# Nanobody mutants against Cas2

The target was the CRISPR-associated endoribonuclease Cas2 from Pseudomonadota.

Target sequence: MKWIIAYDIADKKRLTRAHRYLRNIAIPLQNSTFLFSGSLKALETHFAVLTANLNAKEDDVRAYPLYGKLYNLGQRALPEGILLIDFPETHLARLPENP

Starting nanobody, numbered sequentially along the chain: QVQLQESGGGLVQAGGSLRLSCAASGYPIIYVTMAWYRQAPGKEREFVAAILTDGDTAYADSVKGRFTISRDNAKNTVYLQMNSLKPEDTAVYYCAALDFRGGYLRGYWGQGTQVTVSS

A model of the two together, with the target as the first chain:
Amino acid sequence: MKWIIAYDIADKKRLTRAHRYLRNIAIPLQNSTFLFSGSLKALETHFAVLTANLNAKEDDVRAYPLYGKLYNLGQRALPEGILLIDFPETHLARLPENP
Amino acid sequence: QVQLQESGGGLVQAGGSLRLSCAASGYPIIYVTMAWYRQAPGKEREFVAAILTDGDTAYADSVKGRFTISRDNAKNTVYLQMNSLKPEDTAVYYCAALDFRGGYLRGYWGQGTQVTVSS
Repeated sequence: MKWIIAYDIADKKRLTRAHRYLRNIAIPLQNSTFLFSGSLKALETHFAVLTANLNAKEDDVRAYPLYGKLYNLGQRALPEGILLIDFPETHLARLPENP
Repeated sequence: QVQLQESGGGLVQAGGSLRLSCAASGYPIIYVTMAWYRQAPGKEREFVAAILTDGDTAYADSVKGRFTISRDNAKNTVYLQMNSLKPEDTAVYYCAALDFRGGYLRGYWGQGTQVTVSS
């Protein structure tokens, strides 16, 4: 199962800790966004670890299941870490919107 | 809505054992992940152990083989059995109920219980 992990963390120290943890278990896609490959149970365990240093009132960490192909409007190269996984070739298409 | 109360902390000699309890009220713990965290003076809070809704467990590397998380659904209580305690285990221990509904990371915390391990 592939997941997009996205976060919005208000404090710089908490943000740095979350980023450091996430880069050890997932591949950075863009600012505050990671690609995670794993089960729901593995994801929940990682979220339990991240919870140690988050503020429930100021911070959000979210996971979206990734389906199908990546659709890309830009021509910038994908992050190098993605080349080590079976990531679908990019195509121009409309992406699902998330709030 | 979820209220958590930790107990069982205290002073123990290195190599000793303690069992922490976390009594939950306001919601059945069978529907959430329960976890223990700890914070030593001057240090960041760190993850210790979790028990998922299906009973699967996870542990921080520093406590694997020494600590065991468990739960009693009838008493709505989660436990942390701590064996072979070391001075570096000295911390305030917090219980948390973790709500992952809608993909949001949200935790409900107890007030903590002090564990002090003397050499």

All structures and mutational effects were computed, and none was measured experimentally.

## L98F and L105R

The mutant combining L98F and L105R was predicted to bind far more weakly than the start, which remained the working design. Both CDR3 leucines had rested on a target helix, Leu98 against Ala48 and Thr51, and Leu105 against Thr51. Leu105 had also made a backbone hydrogen bond with target Val61. The mutant could not be placed reliably, so its contacts offered no explanation.

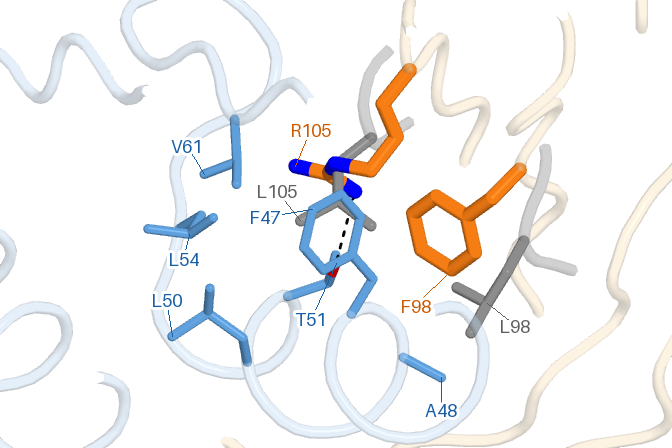
L98F and L105R near target Phe47, Ala48, Thr51 and Val61, with old side chains gray, new ones orange and target residues blue. The close-ups each come from a single predicted structure, whose polar contacts are dashed; only those that persist from model to model count as bonds in the text.

## L52Q and F100Y

L52Q with F100Y was disfavored by the calculation and was not kept. Leu52 in CDR2 had touched target Lys41, while Phe100 in CDR3 had lain against target Glu44 and Phe47. Both mutations added polarity to nonpolar side chains, which may have weakened the packing, but no dependable binding geometry emerged to confirm this.

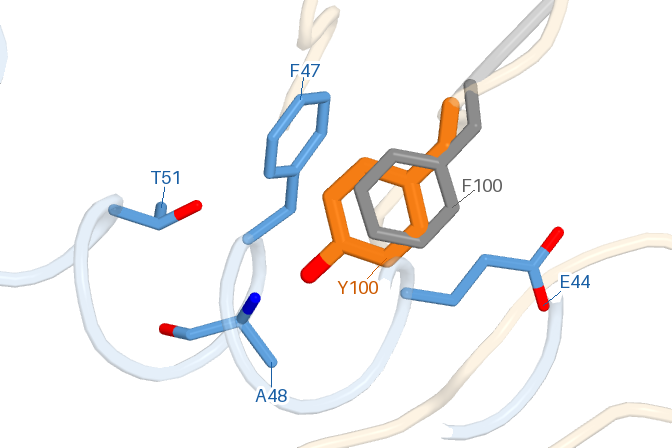
F100Y beside target Glu44, Phe47, Ala48 and Thr51.

## A58S and F100L

Together, A58S and F100L were predicted to be harmless but no improvement, leaving the working design unchanged. Ala58 in CDR2 had only grazed target Thr45, and serine made fuller contact. Leu100 reached target Glu44 and Phe47 just as phenylalanine had, suggesting that the position did not need an aromatic ring.

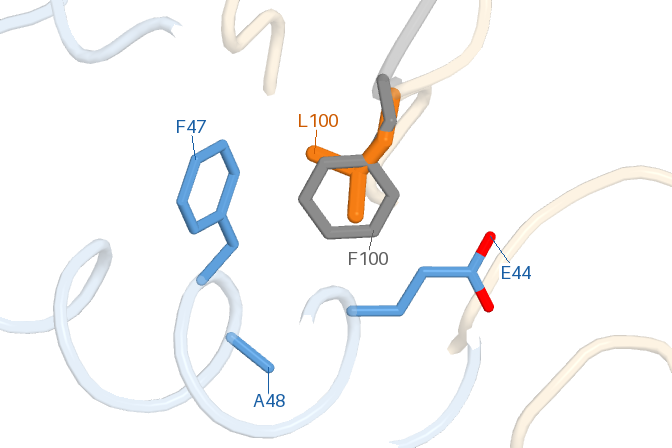
F100L with target Glu44, Phe47 and Ala48.

## A58V and L105V

The calculation was indifferent to A58V with L105V, and neither was adopted. Val58 settled against target Thr45. Val105 touched target Phe47 where leucine had touched Thr51, and kept the backbone bond to target Val61. Binder Gly103 also gained a backbone hydrogen bond with target Ala63, yet the added contacts brought no net benefit.

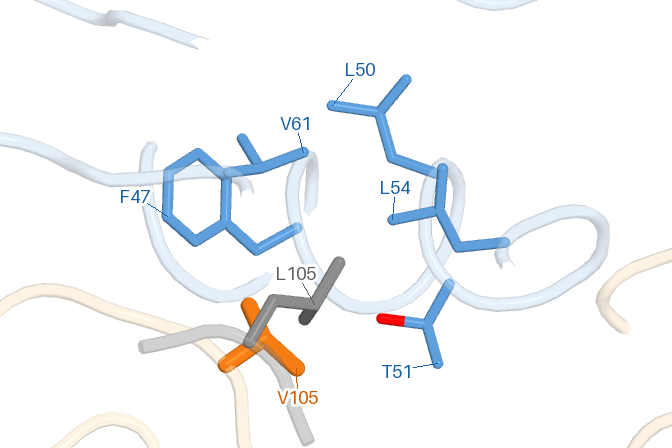
L105V among target Phe47, Thr51, Leu54 and Val61.

## L52G and Y104W

The mutant carrying L52G and Y104W was expected to be a weaker binder and was set aside. Glycine removed the side chain with which Leu52 had met target Lys41. In CDR3, Tyr104 had brushed target Val61 and Arg62, and the larger tryptophan found no lasting contact. Lost packing or a more flexible CDR2 may have contributed, but the mutations were not separated.

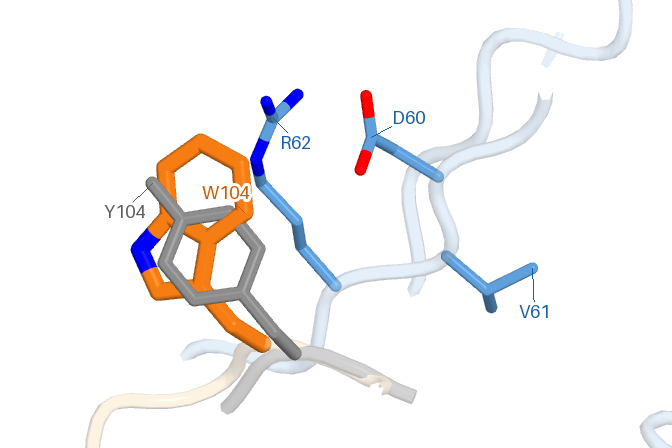
Y104W near target Asp60, Val61 and Arg62.

## L52Y and L98Q

L52Y with L98Q was computed to be highly unfavorable. It replaced the leucine facing target Lys41 with a bulky ring, and the leucine on target Ala48 and Thr51 with a polar amide. Burying an amide without hydrogen-bond partners is generally costly, although the modelled complex was too uncertain to show whether that happened here.

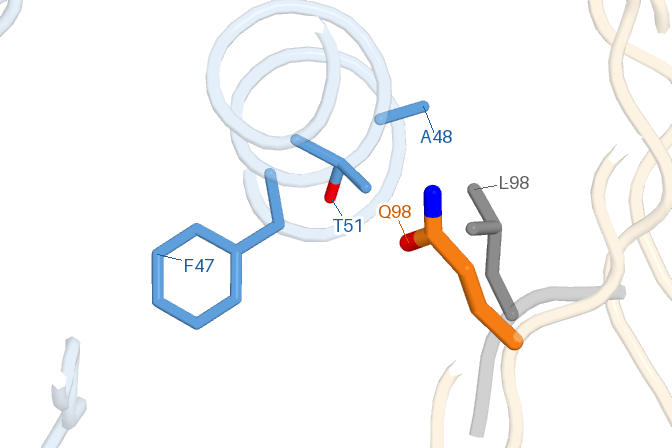
L98Q laid onto the working design's pose, beside target Phe47, Ala48 and Thr51.

## T33I and F100L

The mutant with T33I and F100L was predicted to bind more tightly and became the working design. Thr33 in CDR1 had made no stable contact, whereas isoleucine leaned on target Glu44, and Leu100 preserved the contacts with target Glu44 and Phe47. Binder Leu52 now reached that glutamate too, and binder Thr53 hydrogen-bonded to it through both backbone and side chain. Since F100L had been neutral alongside A58S, T33I seemed the likelier contributor, though it was never tested alone.

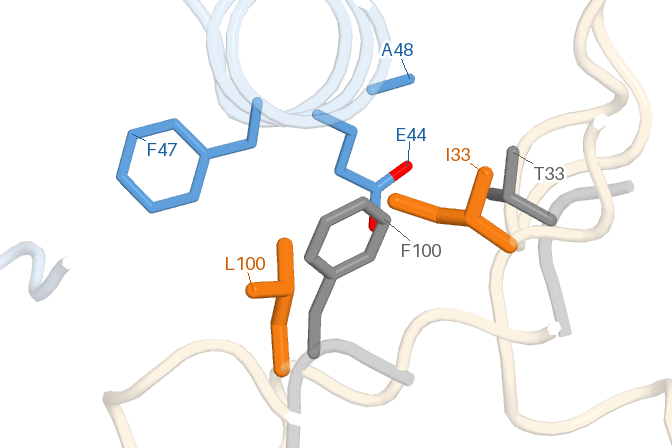
T33I and F100L with target Glu44, Phe47 and Ala48.

## T53R and L105M

T53R with L105M was computed to be about neutral and was not retained. Arg53 traded threonine's hydrogen bonds to target Glu44 for a salt bridge. Met105 stayed on target Phe47, where Leu105 now sat, and added Thr51, but lost the backbone bond to target Val61. Binder Leu52, Asp56 and Leu98 also gave up some packing, so gains and losses may have cancelled.

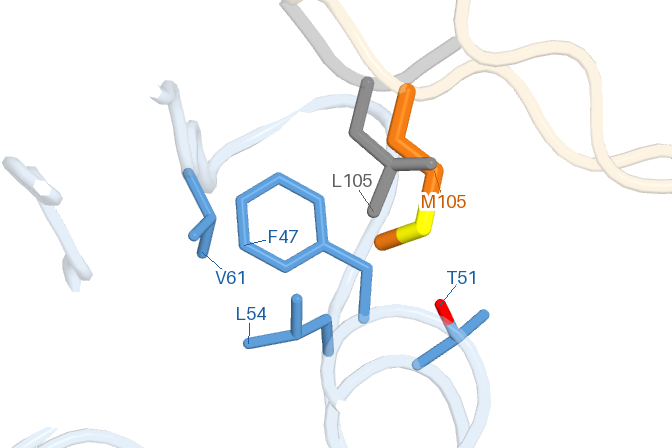
L105M among target Phe47, Thr51, Leu54 and Val61.

## I33R

On its own, I33R was predicted to be very harmful. Ile33 had rested against target Glu44, and although arginine might have paired with that acid, the mutant had no credible binding arrangement. The site probably suited compact nonpolar packing better than a long, charged side chain, which nearby target Lys41 may also have repelled.

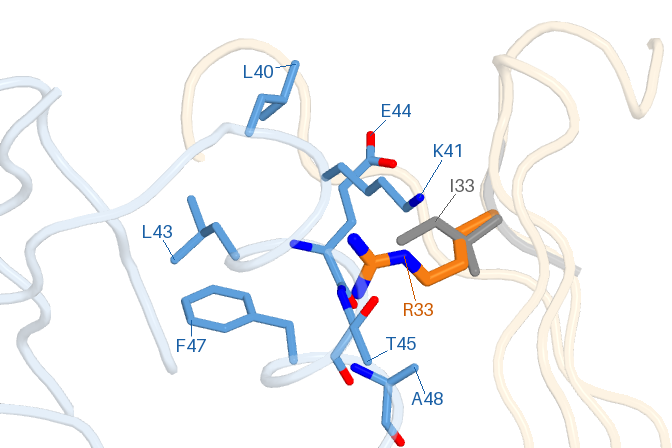
I33R superimposed on the working design's pose, near target Lys41, Leu43, Glu44 and Phe47.

## L52A

The single mutation L52A was strongly disfavored by the calculation. Leu52 had spanned target Lys41 and Glu44, charged residues whose hydrocarbon stems can support nonpolar packing. Alanine was presumably too short to cover them, though the mutant's position on the target remained unresolved.

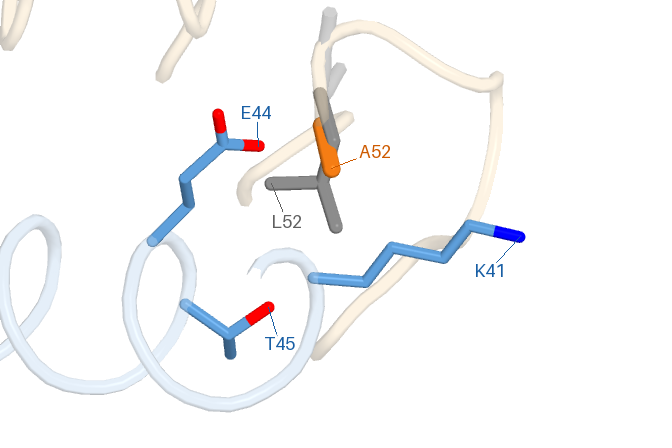
L52A beside target Lys41, Glu44 and Thr45.

## Y104R

The single mutation Y104R was strongly favored by the calculation and entered the working design. Tyr104 had lain against Arg62 on a target strand. Arginine kept that contact and added a salt bridge to target Asp60, which apparently outweighed the like charge of Arg62. Elsewhere, binder Arg45 gained a hydrogen bond to the backbone of target Ala52, while Leu100 lost touch with target Glu44.

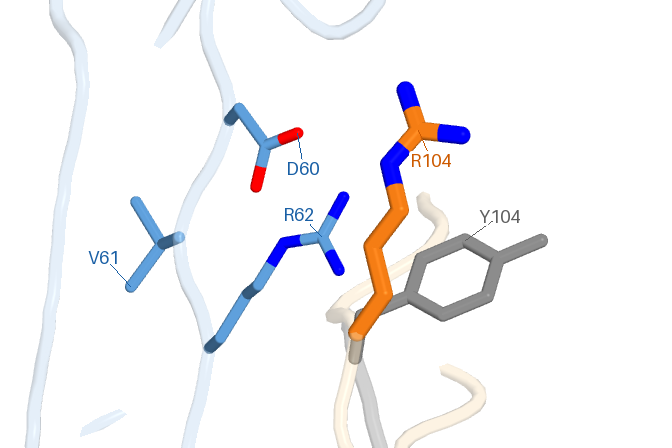
Y104R with target Asp60, Val61 and Arg62.

## D54Y and L105R

D54Y with L105R was expected to give a much weaker binder. Asp54 in CDR2 had formed a salt bridge with target Lys41, and Leu105 had nestled against target Phe47 and Val61. No trustworthy complex was obtained, as with the earlier L105R mutant. A charge on this hydrophobic patch was a plausible cause, but both mutants carried a second mutation.

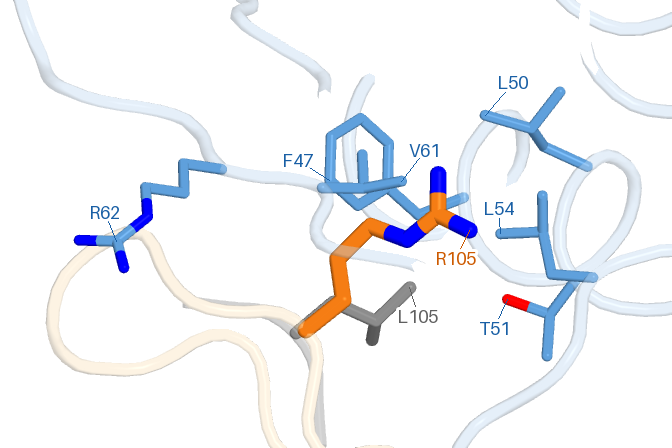
L105R overlaid on the working design's pose, among target Phe47, Leu54, Val61 and Arg62.

## L98P and G103L

Combining L98P and G103L was predicted to be very harmful. Pro98 retained leucine's contact with target Thr51 but not Ala48, and Leu103 lost glycine's backbone bond to target Ala63. Although Leu100 regained target Glu44, binder Leu52 lost its packing on that residue and Thr53 its hydrogen bonds. Adding proline and removing glycine both restrict a backbone, so a reshaped CDR3 may have shifted the wider interface.

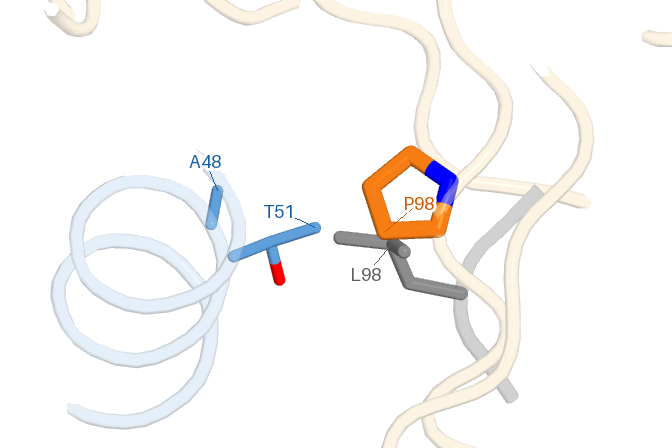
L98P next to target Ala48 and Thr51.

## L98W and L105Y

The mutant bearing L98W and L105Y was predicted to bind far more weakly. Trp98 kept target Ala48 but left Thr51 for target Glu44 and Phe47. Tyr105 moved from target Phe47 to Thr51 while holding on to Val61, and binder Tyr37 exchanged its packing on target Thr51 for a hydrogen bond. Contacts remained plentiful and did not clearly explain the loss; the rings may have fitted less well than the leucines.

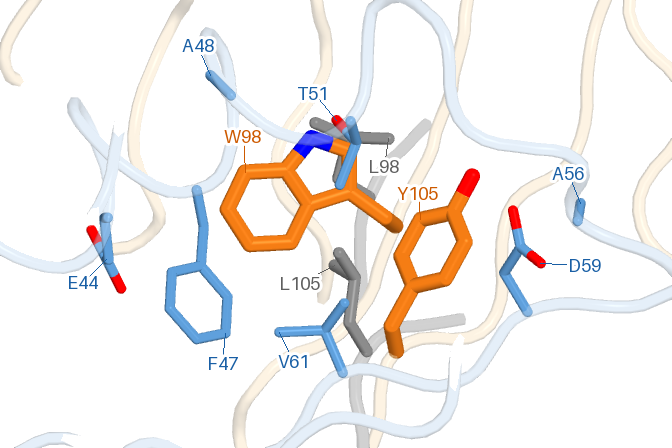
L98W and L105Y with target Glu44, Phe47, Ala48, Thr51 and Val61.

## L52Y

Tested alone, L52Y was computed to be highly unfavorable. Leucine had lain across target Lys41 and Glu44; tyrosine stayed on Glu44 and hydrogen-bonded to target Thr45 and the Lys41 backbone. Binder Leu105 also reached target Leu54. However, binder Thr53 lost its bonds to target Glu44, and binder Arg45 its bond to target Ala52. The ring seemed to make its new bonds at the expense of more useful ones.

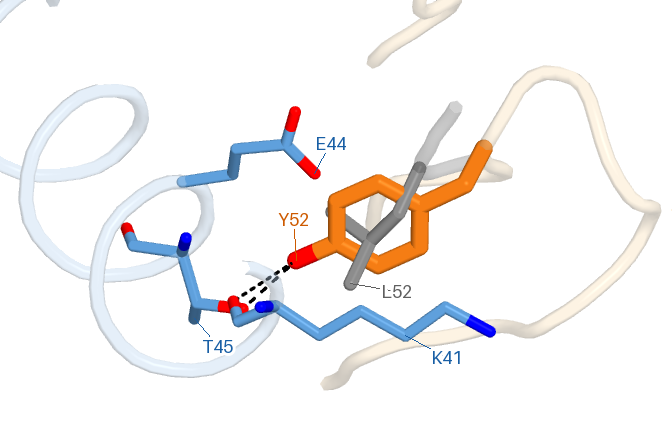
L52Y beside target Lys41, Glu44 and Thr45.

## D54S and G107M

D54S with G107M was predicted to be helpful, and both joined the working design. Ser54 still touched target Lys41 but gave up aspartate's salt bridge. Gly107 in CDR3 had scarcely reached target Ala56, whereas methionine stretched across target Thr51, Leu54 and Ala56, where the helix runs into a loop. This packing plausibly outweighed the lost charge pair, particularly as binder Asp56 still paired with Lys41, but neither mutation was isolated.

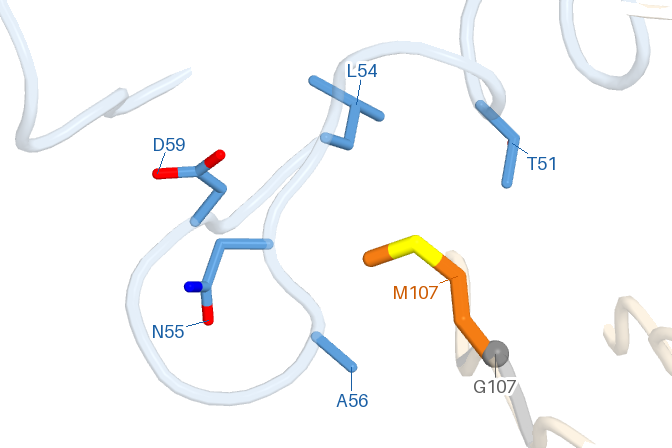
G107M near target Thr51, Leu54, Asn55 and Ala56.

## G103A and L105V

The calculation disfavored G103A with L105V, and the pair was dropped. The backbone bonds to target Ala63 and Val61 survived, Ala103 added contact with target Tyr64, and Val105 met target Phe47 and Val61 as leucine had. Arg104 gained packing on target Asp60. The cost may have arisen farther away, where binder Arg45 lost a hydrogen bond to the backbone of target Leu54, Ser54 left target Lys41, and Leu100 left target Leu43.

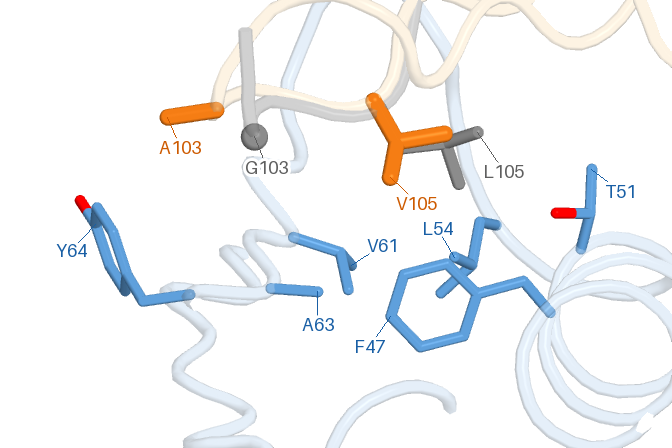
G103A and L105V with target Phe47, Val61, Ala63 and Tyr64.

## D56W and L105M

A much weaker binder was expected from D56W with L105M. In CDR2, Trp56 still touched target Lys41 but could not replace aspartate's salt bridge. Met105 reproduced leucine's contacts, while binder Ser54 and Leu100 slipped off target Lys41 and Leu43, respectively. Because L105M had been tolerated in another pairing, suspicion fell on the removal of the remaining acidic partner of Lys41.

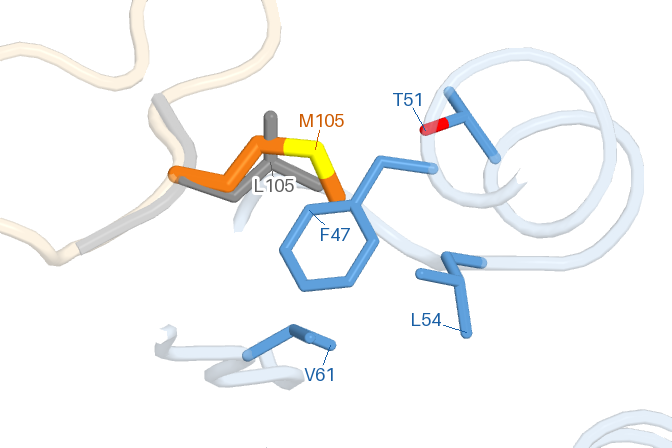
L105M beside target Phe47, Thr51, Leu54 and Val61.

## G103F

G103F was predicted to be harmless, with no real gain, so glycine stayed. Phe103 maintained the backbone bond to target Ala63 and laid its ring against target Ala63, Tyr64 and Pro65, while Arg104 added packing on target Asp60. The position evidently had room for a ring, but the contacts did not explain why the extra packing brought no benefit.

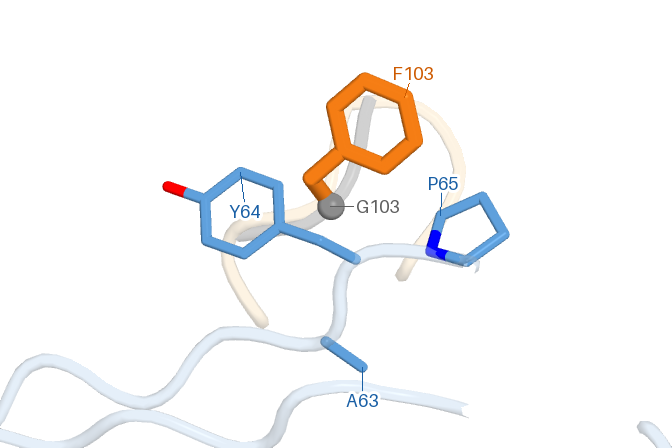
G103F with target Ala63, Tyr64 and Pro65.

## T33I, D54S, F100L, Y104R and G107M together

The best design overall carried these five mutations and was predicted to bind far more tightly than the start, with a confidently modelled interface.

Final sequence: QVQLQESGGGLVQAGGSLRLSCAASGYPIIYVIMAWYRQAPGKEREFVAAILTSGDTAYADSVKGRFTISRDNAKNTVYLQMNSLKPEDTAVYYCAALDLRGGRLRMYWGQGTQVTVSS

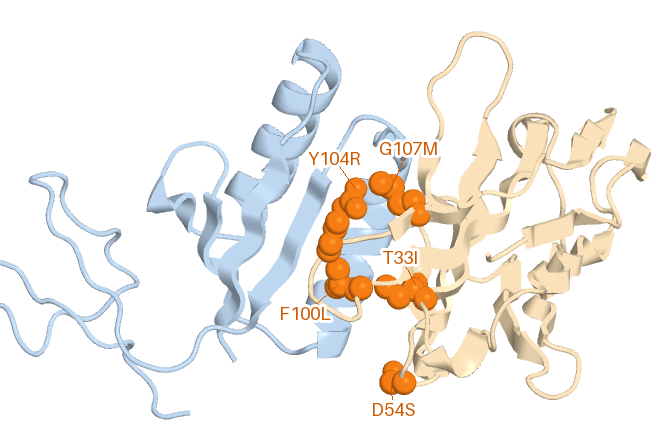
The whole final complex, with the target pale blue, the binder pale orange and side chains that differ from the start as orange spheres.

Along the target helix and its neighboring residues, the predictions favored medium-sized nonpolar side chains: Ile33 and Leu52 at target Glu44, Leu98 at Ala48 and Thr51, Leu100 at Leu43 and Phe47, Leu105 at Phe47 and Val61, and Met107 at Thr51, Leu54 and Ala56. The binder's framework aromatics Tyr37, Phe47 and Trp109, which were never varied, covered more of the same helix.

Around this packing, the preferred design matched charges, pairing binder Asp56 with target Lys41, Arg104 with target Asp60, and framework Glu44 with target Lys13 and Arg17. Hydrogen bonds ran from binder Thr53 to target Glu44, from binder Arg45 to the target backbone at Ala52 and Leu54, and from the backbones of Gly103 and Leu105 to the target strand at Ala63 and Val61.

The calculations argued most directly against alanine or tyrosine at binder position 52 and arginine at 33. Paired mutations also cautioned against replacing Leu98, putting arginine at 105, or leaving target Lys41 without an acidic partner. Extra contacts at binder positions 58 and 103 earned no predicted gain; the favored mutants added nonpolar packing or a complementary charge while keeping the existing hydrogen bonds intact.